# Reshaping a minibinder against orotate phosphoribosyltransferase

The patch of orotate phosphoribosyltransferase that this binder covers runs along a helix bearing leucines and a glutamate, crosses a neighboring phenylalanine, and reaches a strand with basic side chains. The binder has 65 residues, arranged as two helices joined by a long loop.

Target sequence: MLARRAYRRGDFLLASGRRSEHYVNCKPVSLSGAGATLLAPLLLEQVNSGAQAVAGLTMGADPLVSCVAMAAGLEGRNLDALIVRKEPKGHGTGAWIEGPLPKPGARVTVLEDVVTTGSSCLKAVKRLQEAGYDVQEVVAVVDRQAGGQAALARAGLRLKALFRLEHISTPPERQP

Starting binder: QRRRRERLRERRELIAEMLHFMRQQKRKARRKNGDDDVSIDYDDFSDDDKEKWDELFEKFFDFLQ

All structures and effects described here come from computation, not experiment. Each round makes one or more swaps in the reference, the best design up to that point, and is judged against it. Swaps are always in the binder.

## 1. What do glutamate in place of Leu19, arginine in place of Trp53 and lysine in place of Leu64 do?

Result: The trio is predicted to destabilize the complex, with no reliable pose, and the starting design remains the reference.

On the binder's first helix, Leu19 rests against the target's Pro41, Leu42 and Glu45. On the second, Trp53 grazes the target, while Leu64 meets target residues Arg5, Val29 and Leu38. Putting charges on largely nonpolar surface is plausibly costly, but no single swap can be blamed.

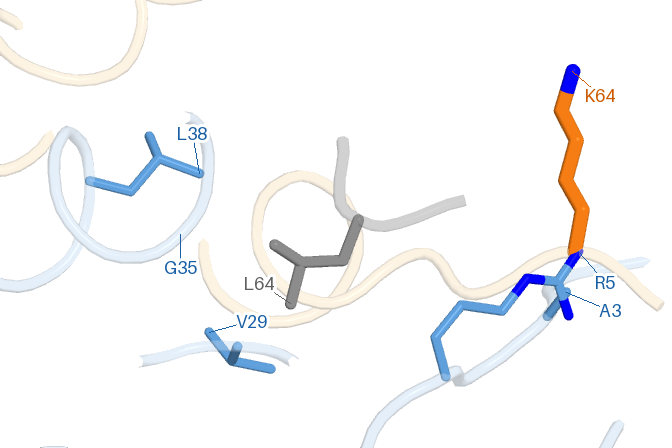
Lysine in place of Leu64, overlaid on the earlier pose near target Arg5, Val29 and Leu38, with the old side chain gray, the new one orange and the target blue. Throughout, dashed lines are the polar contacts of just the one model drawn; the description keeps to bonds found in a majority of the models.

## 2. What happens with asparagine in place of Ser39?

Result: Predicted stability is essentially unchanged, so serine stays.

This loop position lies against the target's Lys160. Asparagine keeps that contact and adds a hydrogen bond to the backbone of target Leu159, perhaps only replacing a bond to water.

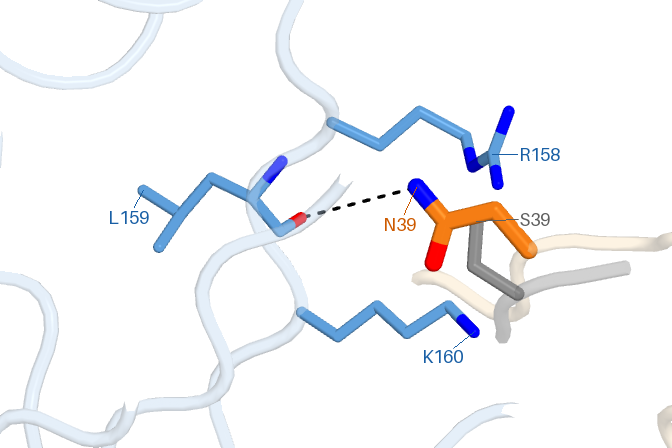
Asparagine in place of Ser39, beside target Arg158, Leu159 and Lys160.

## 3. How about tryptophan in place of Ser39?

Result: The swap is predicted to be neutral and is not kept.

The large ring lies against the target's Arg158 as well as Lys160. This part of the loop appears to have room for bulk without profiting from it.

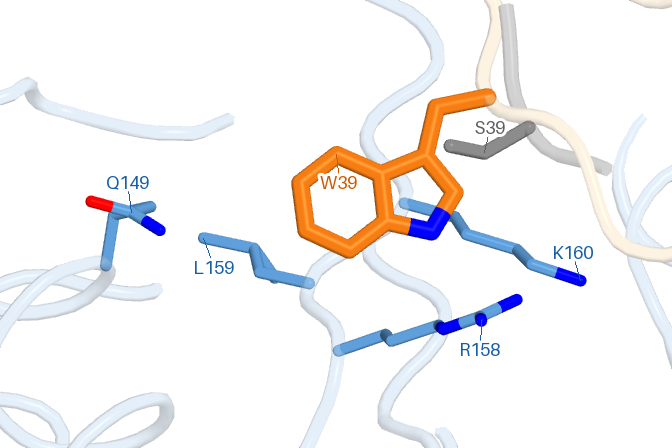
Tryptophan in place of Ser39, near target Gln149, Arg158 and Lys160.

## 4. What does leucine in place of Met22 do?

Result: The complex is predicted to be about as stable as before, and the reference stands.

From the first helix, Met22 reaches the target's Glu45 and Gln46, whereas the shorter leucine reaches only Glu45. Gains elsewhere may compensate, including a hydrogen bond from binder Trp53 to the backbone of target Leu162.

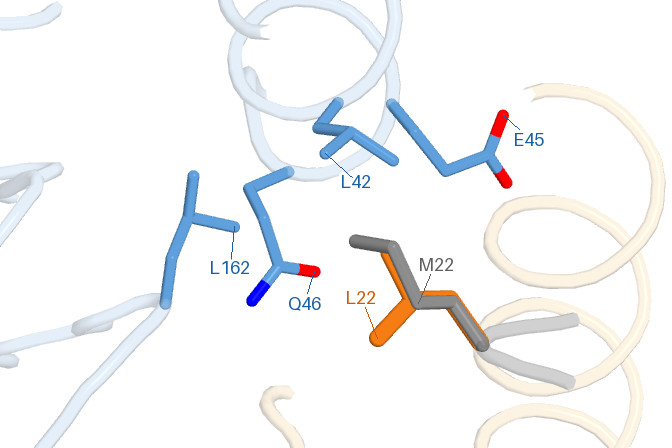
Leucine in place of Met22, near target Leu42, Glu45 and Gln46.

## 5. What follows from arginine in place of Leu19?

Result: Arginine is predicted to stabilize the complex, and this design becomes the reference.

The new side chain gives up leucine's contact with target Leu42 but still lies along Pro41 and Glu45, and it forms salt bridges with the target's Glu45 and Glu75. Arginine seems well suited to this border between nonpolar and acidic surface: its carbon stem can pack while its positive tip reaches the carboxylates.

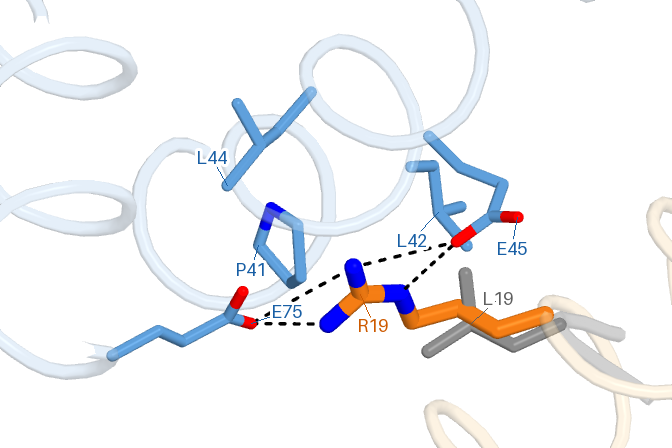
Arginine in place of Leu19, with target Pro41, Glu45 and Glu75.

## 6. What about glutamine in place of Arg19?

Result: This swap is predicted to destabilize the complex, so Arg19 stays.

Glutamine is shorter and uncharged. It loses the salt bridges and only brushes the target's Pro41, Leu42, Glu45 and Glu75. Polarity alone seems insufficient here, and reach and positive charge probably both matter.

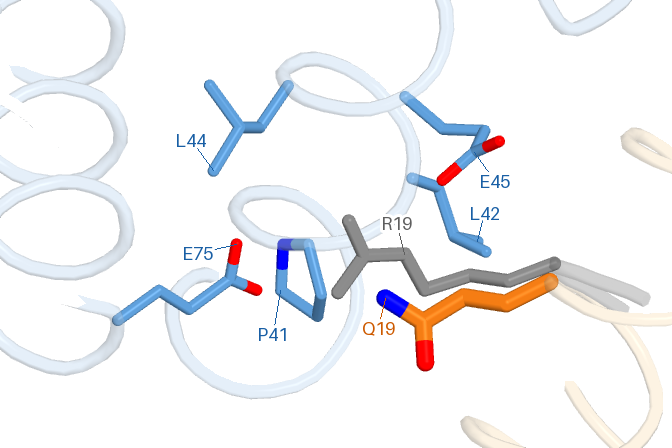
Glutamine in place of Arg19, near target Pro41, Glu45 and Glu75.

## 7. What do tyrosine in place of Arg19 and histidine in place of Asp37 do?

Result: The pair is predicted to destabilize the complex severely, leaving no trustworthy pose, and both swaps are dropped.

Tyrosine cannot reproduce arginine's salt bridges. In the binder's loop, Asp37 hydrogen-bonds to target Asn48 and pairs with Arg158 and Lys160, although it also sits near the negative Glu137. Removing charge pairs at both sites may explain the loss, but their shares are unknown.

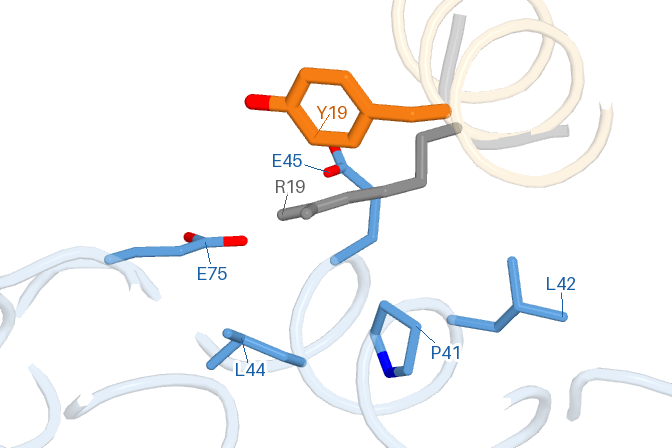
Tyrosine in place of Arg19, overlaid on the earlier pose near target Pro41, Glu45 and Glu75.

## 8. What happens with arginine in place of Phe57?

Result: The swap is predicted to stabilize the complex greatly, giving a new reference.

On the second helix, Phe57 touches the target's Phe163 and Ile168, while arginine lies against Phe163 and His167. Binder Phe61 now settles on target Phe163 and Ile168, and binder Arg19 gains a hydrogen bond to the backbone of target Pro41.

Arginine's flat tip can pack well beside aromatic rings, and its flexibility may make room for Phe61. The gain could therefore come from a better fit overall, since the local contacts hardly explain its size.

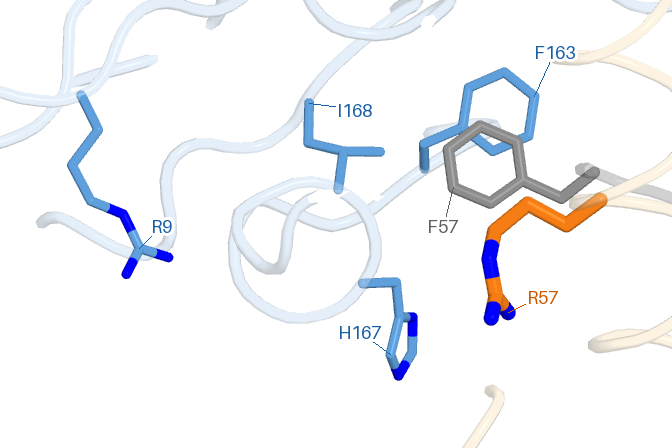
Arginine in place of Phe57, with target Phe163, His167 and Ile168.

## 9. How do lysine in place of Arg57 and asparagine in place of Phe60 fare?

Result: Together they are predicted to destabilize the complex sharply, and neither is kept.

Lysine preserves the charge and the contact with target Phe163 but loses His167. One helical turn away, binder Phe60 nestles among the target's Leu38, Leu39, Leu42 and Phe163, of which asparagine reaches only Leu38. A small polar group is probably a poor filler for this hydrophobic patch, though lysine may share the blame.

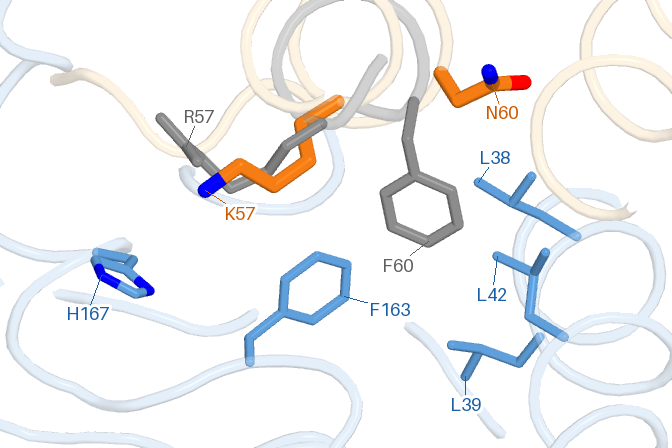
Lysine in place of Arg57 and asparagine in place of Phe60, near target Leu38, Leu42, Phe163 and His167.

## 10. What do valine in place of Ile15, alanine in place of Ser39 and leucine in place of Phe63 do?

Result: The combination is predicted to stabilize the complex, and all three enter the reference.

On the first helix, valine keeps isoleucine's contacts with target Leu38 and Pro41. In the loop, alanine rests on target Lys160, which serine only grazes in the preceding reference. On the second helix, position 63 skims target Leu38 with either side chain. Binder Arg11 also shifts from target Thr37 to Ala34. These modest changes do not clearly explain the gain or single out one swap.

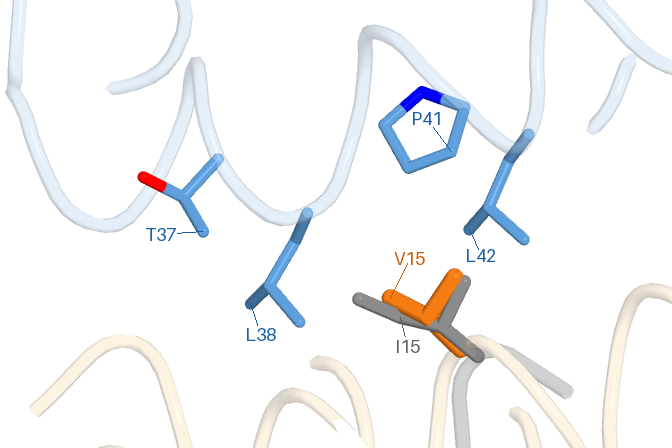
Valine in place of Ile15, beside target Leu38 and Pro41.

## 11. What comes of aspartate in place of Gln65?

Result: No appreciable change in stability is predicted, and glutamine remains.

The binder's last residue has no lasting contact with the target, whereas aspartate forms a salt bridge with target Arg5. A charge pair at a chain end, probably mobile and exposed to water, may be worth little.

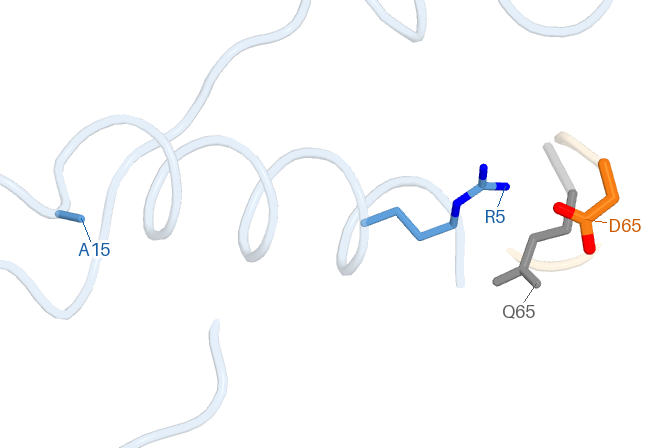
Aspartate in place of Gln65, near target Arg5 and Ala15.

## 12. What does phenylalanine in place of Arg11 do?

Result: The two designs come out about level in predicted stability, so Arg11 stays.

From the first helix, arginine touches the target's Ala34 and Leu38. The ring keeps those contacts and adds Thr37. An arginine stem and an aromatic ring seem to cover this surface equally well.

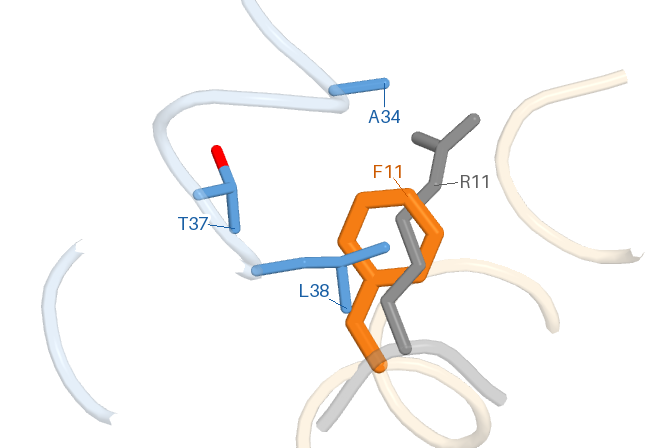
Phenylalanine in place of Arg11, with target Ala34, Thr37 and Leu38.

## 13. What about lysine in place of Met22, phenylalanine in place of Arg23 and leucine in place of Phe60?

Result: This set is predicted to destabilize the complex heavily, with no dependable pose, and is discarded.

In the reference, binder Met22 lies on the target's Leu42, Glu45 and Gln46, Arg23 pairs with target Glu45, and Phe60 fills the hydrophobic patch. The swaps put a charge by a leucine, remove a salt bridge and shrink a central side chain. Any of these could contribute.

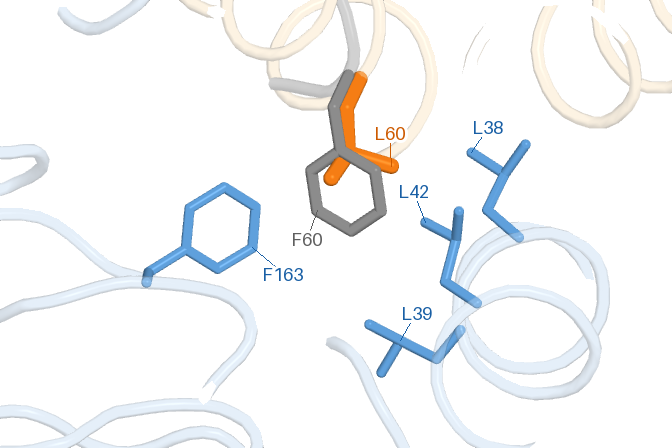
Leucine in place of Phe60, among target Leu38, Leu39, Leu42 and Phe163.

## 14. What happens with proline in place of Asp36?

Result: Proline is predicted to make no real difference and is not adopted.

Neither residue holds a steady contact with the target from this loop position. The loop apparently tolerates proline's more restricted backbone.

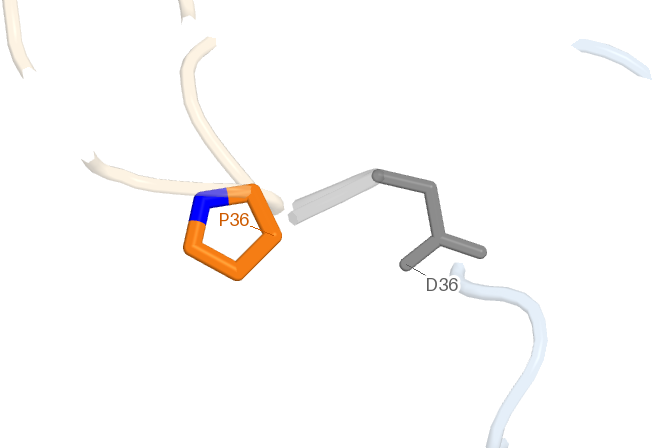
Proline in place of Asp36, with the old binder overlaid on the new pose and no target residue close enough to draw.

## 15. And glutamine in place of Asp36?

Result: Predicted stability holds steady, as does the reference.

Glutamine removes the negative charge and likewise finds no lasting partner. Binder Phe61 picks up a contact with target Arg9, without evident benefit.

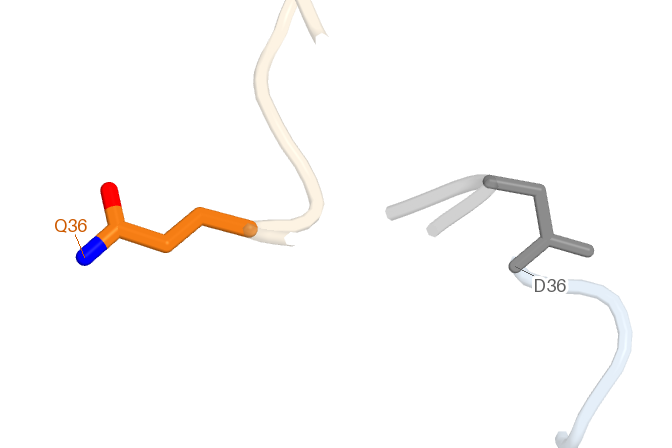
Glutamine in place of Asp36, with the old binder overlaid on the new pose and no target residue within drawing range.

## 16. What does glutamate in place of Asp36 do?

Result: The predicted effect is negligible, and Asp36 stays.

Glutamate keeps the charge on a longer side chain but still does not engage the target. Position 36 seems indifferent to these changes in shape and charge.

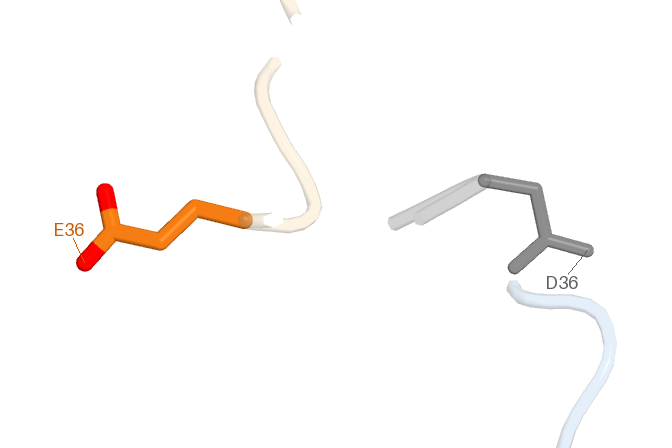
Glutamate in place of Asp36, with the old binder overlaid on the new pose and no nearby target residue to show.

## 17. What do asparagine in place of Asp37 and proline in place of Val38 do?

Result: The pair is predicted to stabilize the complex and becomes the reference.

Binder Asp37 forms salt bridges with the target's Arg107, Arg158 and Lys160, but sits close to the like-charged Glu137. Asparagine gives up those bridges, keeps the hydrogen bond to target Asn48, and adds hydrogen bonds to Glu137 and Lys160, plus one from its backbone to Arg158. Binder Asp35 now pairs with target Arg158.

A neutral amide can both donate and accept hydrogen bonds, which may suit this mix of charges. Proline, like valine, makes only glancing contact but could stiffen the loop. Neither swap is tested alone, so the credit cannot be divided.

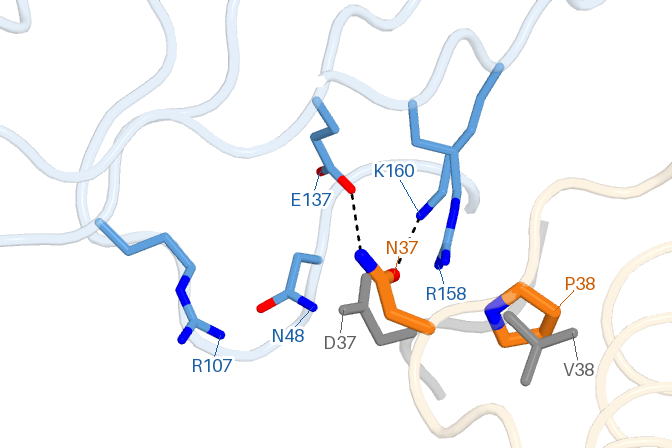
Asparagine in place of Asp37 and proline in place of Val38, near target Asn48, Glu137, Arg158 and Lys160.

## What this target wants from a binder

The best design overall comes from round 17 and carries Val15, Arg19, Asn37, Pro38, Ala39, Arg57 and Leu63. It is predicted to form a far more stable complex than the starting binder, with a confidently modelled interface.

Final binder: QRRRRERLRERRELVAEMRHFMRQQKRKARRKNGDDNPAIDYDDFSDDDKEKWDELREKFFDLLQ

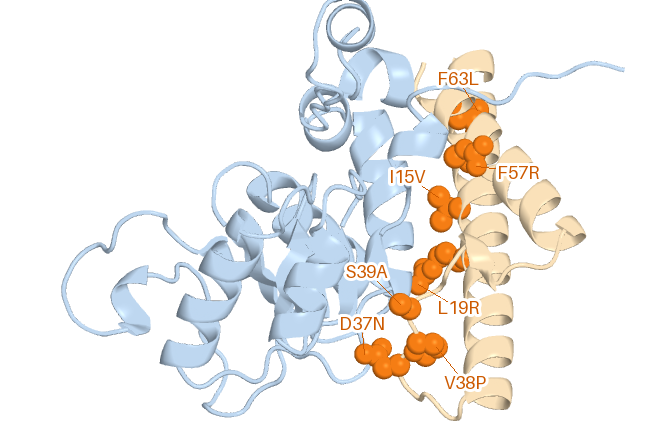
The final complex, with the target pale blue, the binder pale orange and side chains that differ from the start as orange spheres.

The predictions favor a hydrophobic center. Binder Phe60 sits among the target's Leu38, Leu39, Leu42 and Phe163, with nonpolar support from binder Val15, Met18, Met22, Phe61 and Leu64.

At the edges, they favor arginine at two binder positions, each supported by a single swap. Arg19 reaches the target's Glu45 and Glu75, while Arg57 lies against target Phe163 and His167. Binder Arg23 and Lys26 add further positive charge around target Glu45.

In the binder's loop, the predictions favor Asn37 together with Pro38 near the target's Asn48, Glu137 and Lys160, while binder Asp35, Asp41 and Asp43 pair with target arginines. The single swaps tried at binder positions 11, 22, 36, 39 and 65 change little, even when they add contacts.

The clearest thing to avoid is glutamine at position 19. The predictions also disfavor combinations that shrink Phe60, strip away the charge pairs at positions 19 and 37, or put charges at 19, 53 and 64 together, although the cost of each individual swap in those sets remains unknown.